The target is segregation and condensation protein B from Moorella thermoacetica.

Target sequence: MPLFFSDNLRAALECLLFVAGGPVSVDSLAACLGVKPGDVDELAAELQELYAREERGLQIRAVAGGYQMCTRPEFASYCEALLRPELPALSRAALETLAIIAYRQPVTRTEMEYIRGVKVDGVLNTLISRGLVQEVGRKEAPGRPILYGTTPKFLEFFGLKDLKELPPLEDVAASQENSREAGGRGSIPGHPGEE

Starting binder sequence: SREELKAKLKRRRELKEMVELLQKAYHGYNARRFRVDPGAPPSENAARVAERLGMSEAEEADLAGFSEEIEEMLDEIMEEMDEEIEELEEELAQ

All structures and outcomes here are computed predictions, untested by experiment.

The first round compares Glu17Leu/Leu21Gly with the starting binder. Its predicted binding is judged far better, and it becomes the current lead. In binder helix 1, Glu17 lay against the target's Leu169 and like-charged Glu170, whereas Leu17 rests on target Val172 and Ala173. Gly21 gives up most of leucine's contact with target Tyr103, Pro167 and Leu169, and the binder shifts. Relief of repulsion and of crowding may both contribute.

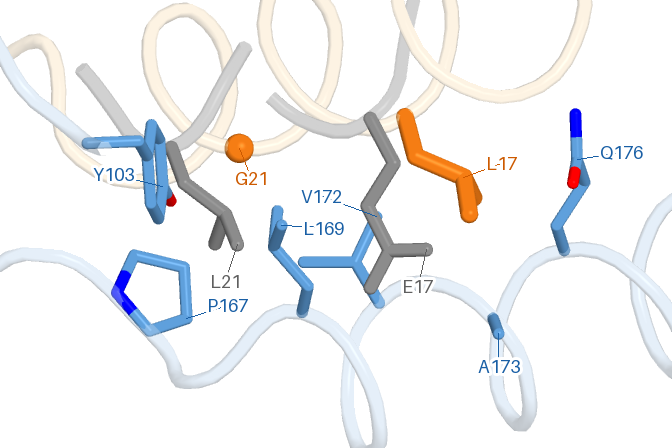
Glu17Leu/Leu21Gly near target Tyr103, Pro167, Leu169, Val172 and Ala173, with old side chains gray, new ones orange and target residues blue. Only one of the repeated predictions is pictured each time, with dashes for its possible hydrogen bonds; some don't hold up in repeat predictions, and the text doesn't count them.

Against the target, Glu79Thr is predicted to perform on par with the current lead and is not kept. Neither side chain at this helix 3 position makes a lasting target contact.

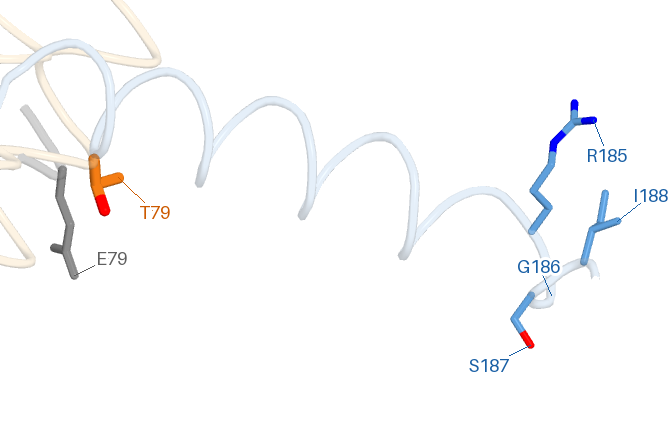
Glu79Thr with target Arg185 through Ile188.

In the Leu17Arg/Asn30Gln variant, modelled binding is about as strong as in the current lead, which stands. Arg17 still lies on target Val172 and Ala173 and adds a salt bridge to Glu194, while position 30 loses its backbone hydrogen bond with target Glu156. Gain and loss may cancel.

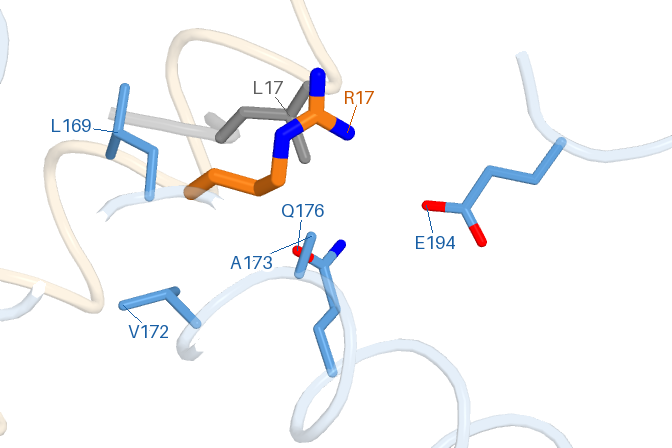
Leu17Arg with target Val172, Ala173 and Glu194.

Lys24Arg/Tyr29Lys, set against the current lead, is predicted to be worse. Arg24 preserves lysine's contacts with target Val172 and Ser175 and adds Pro167. Position 29 leaves target Phe157 for Pro73, and binder Glu14 loses its salt bridge to target Arg104. The missing aromatic ring is a plausible cause, though it is not tested alone.

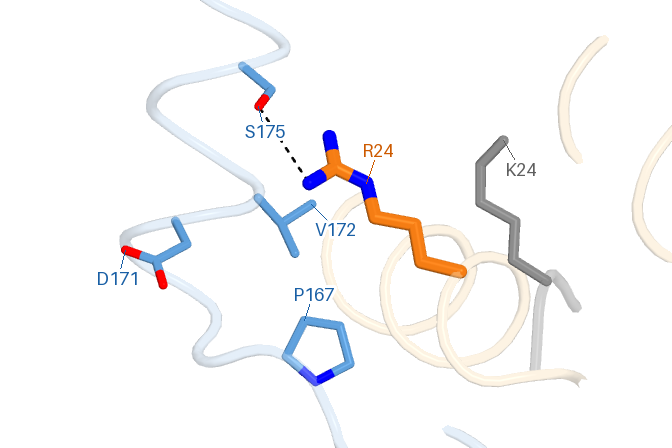
Lys24Arg with target Pro167, Val172 and Ser175.

In predicted binding, Lys24Arg/Glu59Gln/Met73Tyr is essentially unchanged, and it is set aside. Arg24 gains a salt bridge to target Glu194, and Gln59 only grazes the target. Tyr73 trades methionine's packing against target Ala89 and Leu90 for contact with Pro88 and a hydrogen bond to the Leu90 backbone. Losses elsewhere may offset these additions.

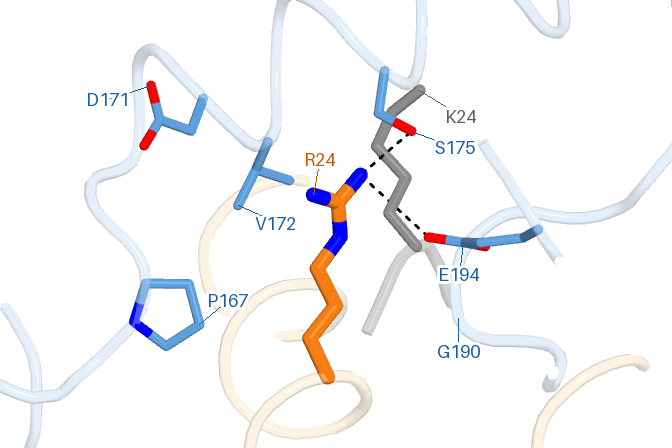
Lys24Arg with target Val172, Ser175 and Glu194.

Lys24Arg/Ser67Leu/Met73Tyr is next weighed against the current lead. Its predicted binding is judged better, and all three substitutions are carried forward. Arg24 reaches target Pro167, Tyr73 again bonds to the target's Leu90 backbone, and a shift brings binder Leu22 onto target Leu98. This variant differs from the previous one only at positions 59 and 67, yet neither Ser67 nor Leu67 holds a target contact, so the contacts leave the difference unexplained.

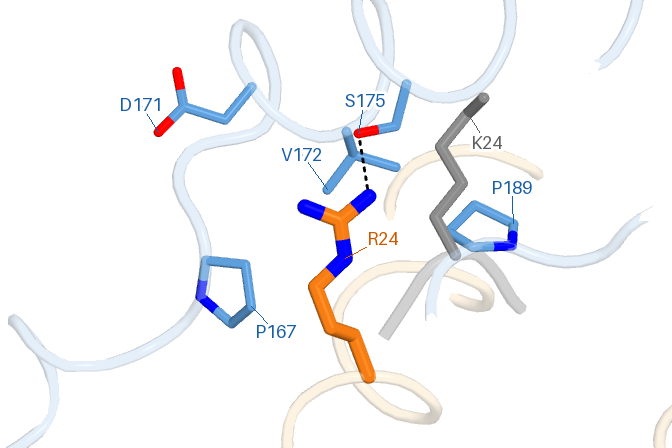
Lys24Arg with target Pro167, Asp171, Val172 and Ser175.

Against the target, Arg12Glu/Gly21Ile/Tyr26Ile is predicted to perform far worse than the current lead. Glu12 removes a repulsion with target Arg92 but also a hydrogen bond to the Arg116 backbone. Ile26 still meets target Pro88 and Phe158, now without a ring. Ile21 fills the space beside target Tyr103, Pro167 and Leu169, while binder Met18 loses target Ile100 and Arg104. Bulk at 21 may prop the helix away, although any of the three substitutions could be responsible.

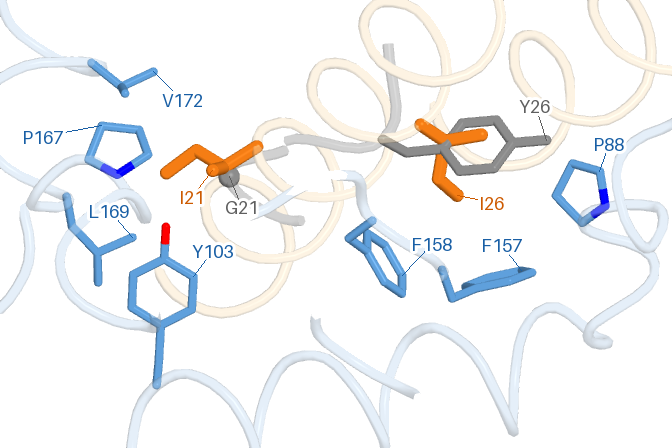
Gly21Ile/Tyr26Ile with target Pro88, Tyr103, Phe158, Pro167 and Leu169.

With Arg11Trp, the computed association is about as strong as in the current lead, so arginine stays. Arg11 hydrogen-bonds to target Tyr114, whereas tryptophan spreads over target Arg104, Tyr114 and Ile115, and binder Glu14 loses its salt bridge. The broader packing apparently just repays the lost polar contacts.

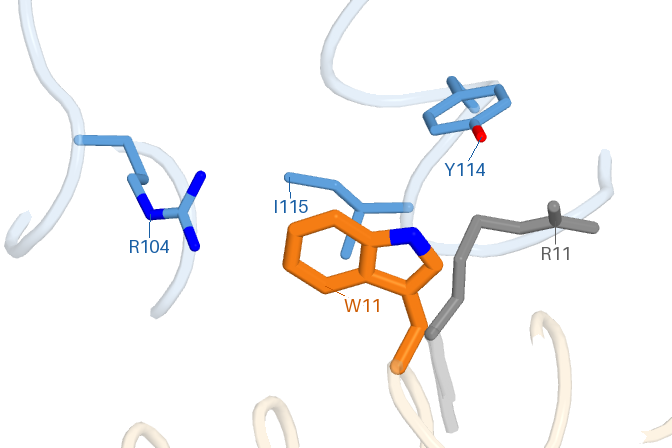
Arg11Trp with target Arg104, Tyr114 and Ile115.

For Gly54Phe/Asp75Lys versus the current lead, the prediction is worse. Phe54 settles on target Arg61 and Pro73, which glycine only brushed, and position 75 remains peripheral. Binder Met18, Asn30 and Arg33 all lose contacts. Glycine permits loop conformations that phenylalanine disfavors, so backbone strain is one possible reason.

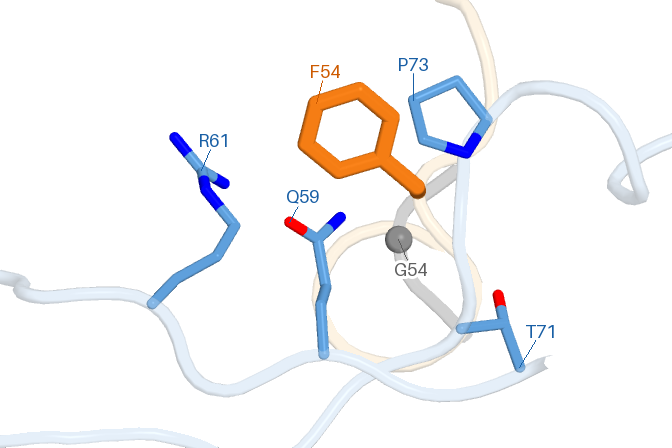
Gly54Phe with target Arg61, Thr71 and Pro73.

Expected binding is about unchanged by Leu15Ile, and leucine is retained. Both isomers sit against target Glu96, Ile100 and Ile115, with isoleucine also reaching Arg116. The site seems to tolerate either branching pattern.

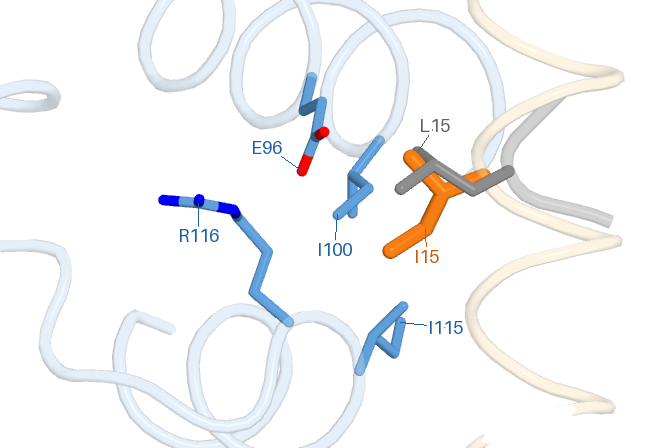
Leu15Ile with target Glu96, Ile100, Ile115 and Arg116.

The next round assesses Leu15Lys/Lys16Gln. Its predicted binding is judged equivalent, and the current lead holds. Lys15 forms a salt bridge with target Glu96, but leaves Ile100 and approaches the positive Arg92 and Arg116. Gln16 adds a hydrogen bond to target Gln176. On a surface of mixed charge, attraction and repulsion probably balance.

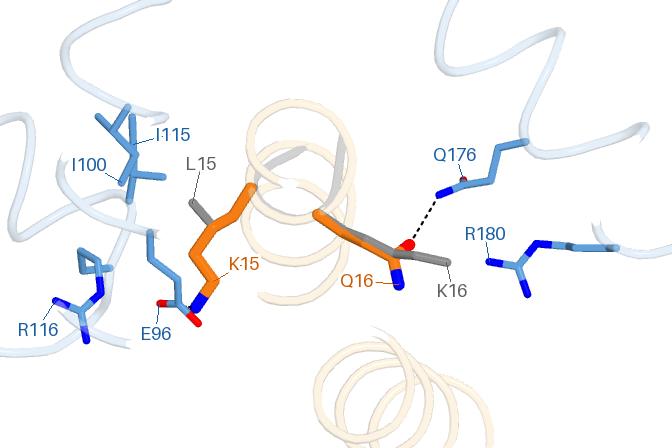
Leu15Lys/Lys16Gln with target Glu96, Ile100, Arg116 and Gln176.

Gly21Trp/Leu74Tyr is expected to perform worse against the target than the current lead. Tyr74 reaches target Pro88 and Leu95, where leucine had no stable contact. Trp21 lies on target Pro167 and Val172, but binder Leu17 loses its hold on Val172 and Ala173. Again, a large residue at 21 appears to displace a neighbor.

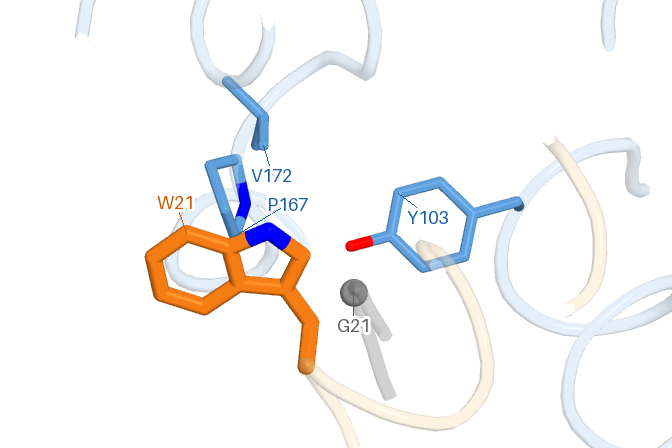
Gly21Trp with target Tyr103, Pro167 and Val172.

In the Met81Gln variant, modelled binding is about as strong as in the current lead, and methionine stays. Packing against target Glu96 becomes a hydrogen bond to the same residue, seemingly an even exchange.

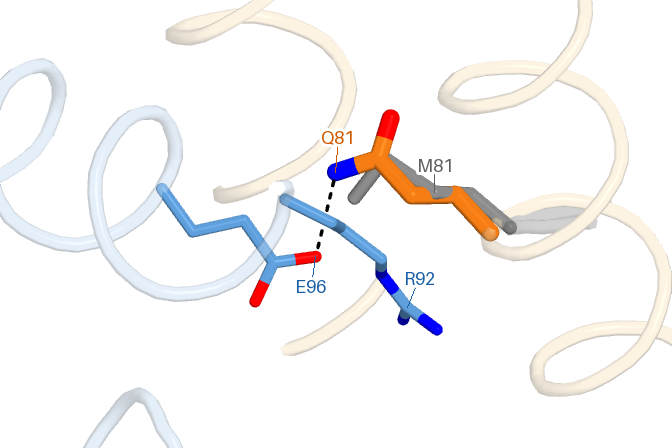
Met81Gln with target Arg92 and Glu96.

Relative to the current lead, Tyr29Lys/Gly39Asn is computed to be worse. Tyr29 covered target Phe158 and Gly159, and Gly39 skimmed His191, but neither replacement finds a consistent partner. The binder shifts, and its Val19 and Tyr26 lose target Leu95 and Pro88, respectively. Both variants carrying Lys29 fall behind, which suggests that the ring helps seat helix 1.

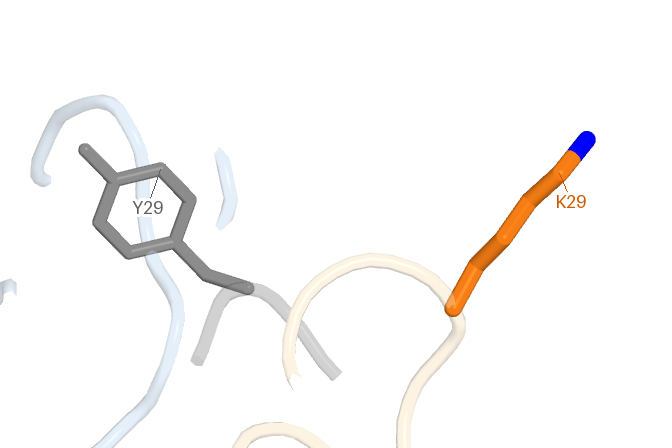
Tyr29Lys, with no target residue near enough to draw.

Predicted binding is improved by His27Leu, which joins the current lead. Neither residue steadily touches the target, so direct contacts do not explain the gain. Elsewhere, binder Arg35 meets target Gly21, and binder Arg52 adds a hydrogen bond to target Thr71. Leucine's greater helix propensity may help indirectly.

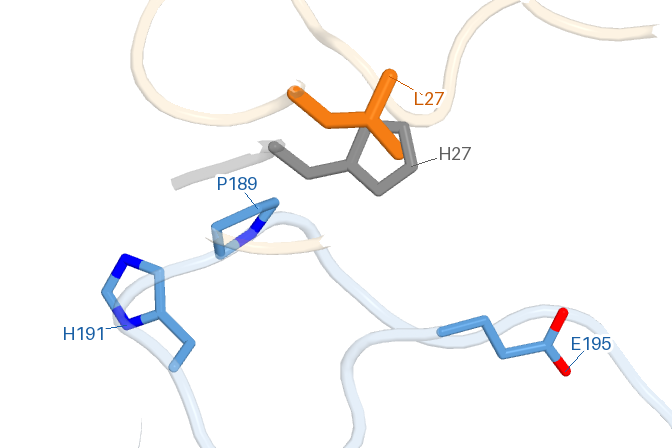
His27Leu with target Pro189, His191 and Glu195.

Gly21Phe/Glu80Asp is then compared with the current lead, and its predicted binding is judged worse. Phe21 presses on target Pro167, Leu169 and Pro192, while binder Leu17 again parts from target Val172 and Ala173. The shorter Asp80 touches target Arg92 but loses glutamate's salt bridge. Either loss could account for the result.

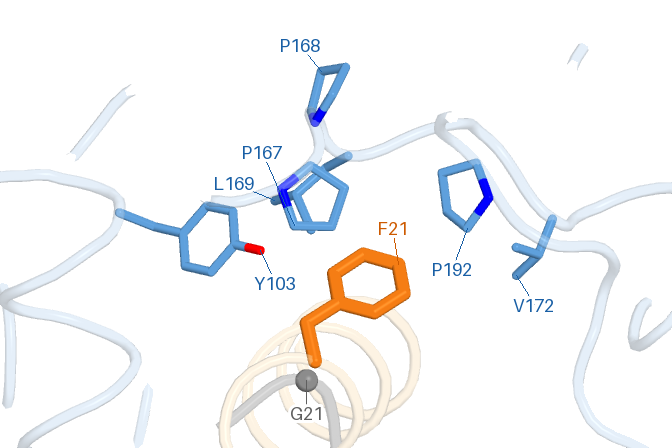
Gly21Phe with target Pro167, Leu169, Val172 and Pro192.

Against the target, Gly39Tyr is predicted to perform on par with the current lead and is not adopted. Unlike glycine, this loop tyrosine packs and hydrogen-bonds along target Ile188, Pro189 and Gly190. That stretch lies near the chain's end and may be too mobile to reward contact.

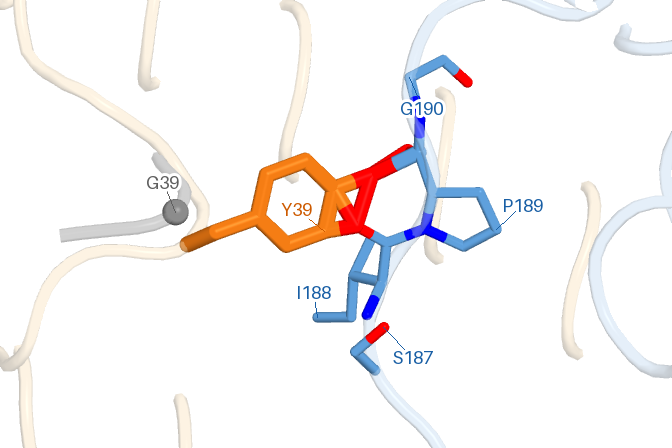
Gly39Tyr with target Ile188, Pro189 and Gly190.

In the Phe66Ile/Leu74Phe variant, modelled binding is stronger than in the current lead, and both substitutions are kept. Ile66 retains target Pro85 while releasing Arg84 and Leu87, and binder Leu63 and Leu67 close in on that proline. Phe74 reaches target Pro88 and Leu95, which leucine did not. Helix 3 seems to fit better as a whole, though neither substitution is isolated. Tyr74 made the same contacts earlier, which points suspicion in that round toward Trp21.

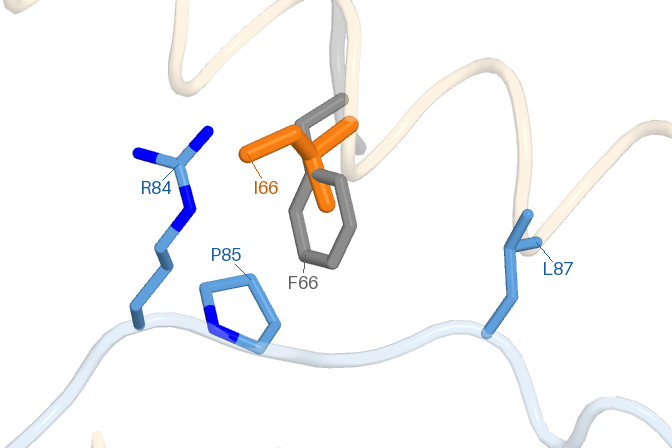
Phe66Ile with target Arg84, Pro85 and Leu87.

The best design overall carries Glu17Leu/Leu21Gly/Lys24Arg/His27Leu/Phe66Ile/Ser67Leu/Met73Tyr/Leu74Phe. It is predicted to bind far better than the start, with a confidently modelled interface.

Final binder sequence: SREELKAKLKRRRELKLMVEGLQRAYLGYNARRFRVDPGAPPSENAARVAERLGMSEAEEADLAGILEEIEEYFDEIMEEMDEEIEELEEELAQ

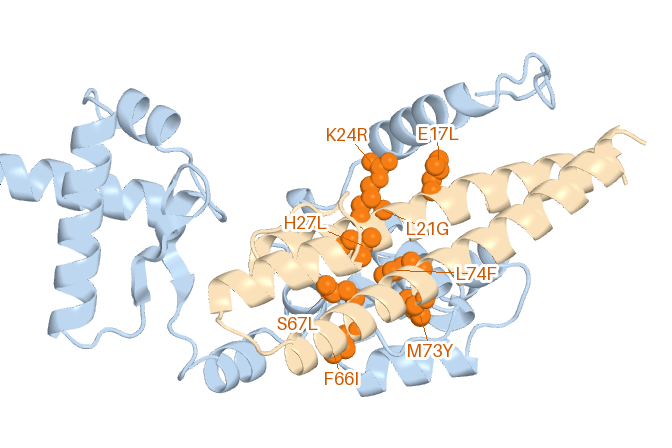
The final complex, with the target pale blue, the binder pale orange and side chains that differ from the start as orange spheres.

The predictions favor a binder whose helix 1 presents a largely hydrophobic face. Its Leu15, Met18, Val19 and Leu22 cover the target helix from Leu95 to Arg104, its Tyr26 and Tyr29 flank target Phe158, and its Leu17 and Arg24 meet target Val172. Glycine is preferred at 21: every larger residue tried belongs to a poorer variant, although none was changed alone. On helix 3, the favored arrangement is aliphatic side chains at 63, 66 and 67 around target Pro85, with aromatic rings at 73 and 74 against target Pro88 and Leu95.

Long charged side chains border this core, with binder Glu14 paired to target Arg104, binder Arg12 to target Glu96, and binder Glu80 and Glu84 to target Arg92. The predictions disfavor variants with bulk at 21 or lysine at 29 and, less certainly, phenylalanine at 54 or a shortened acid at 80. Added contacts with the target's C-terminal tail bring no evident predicted benefit.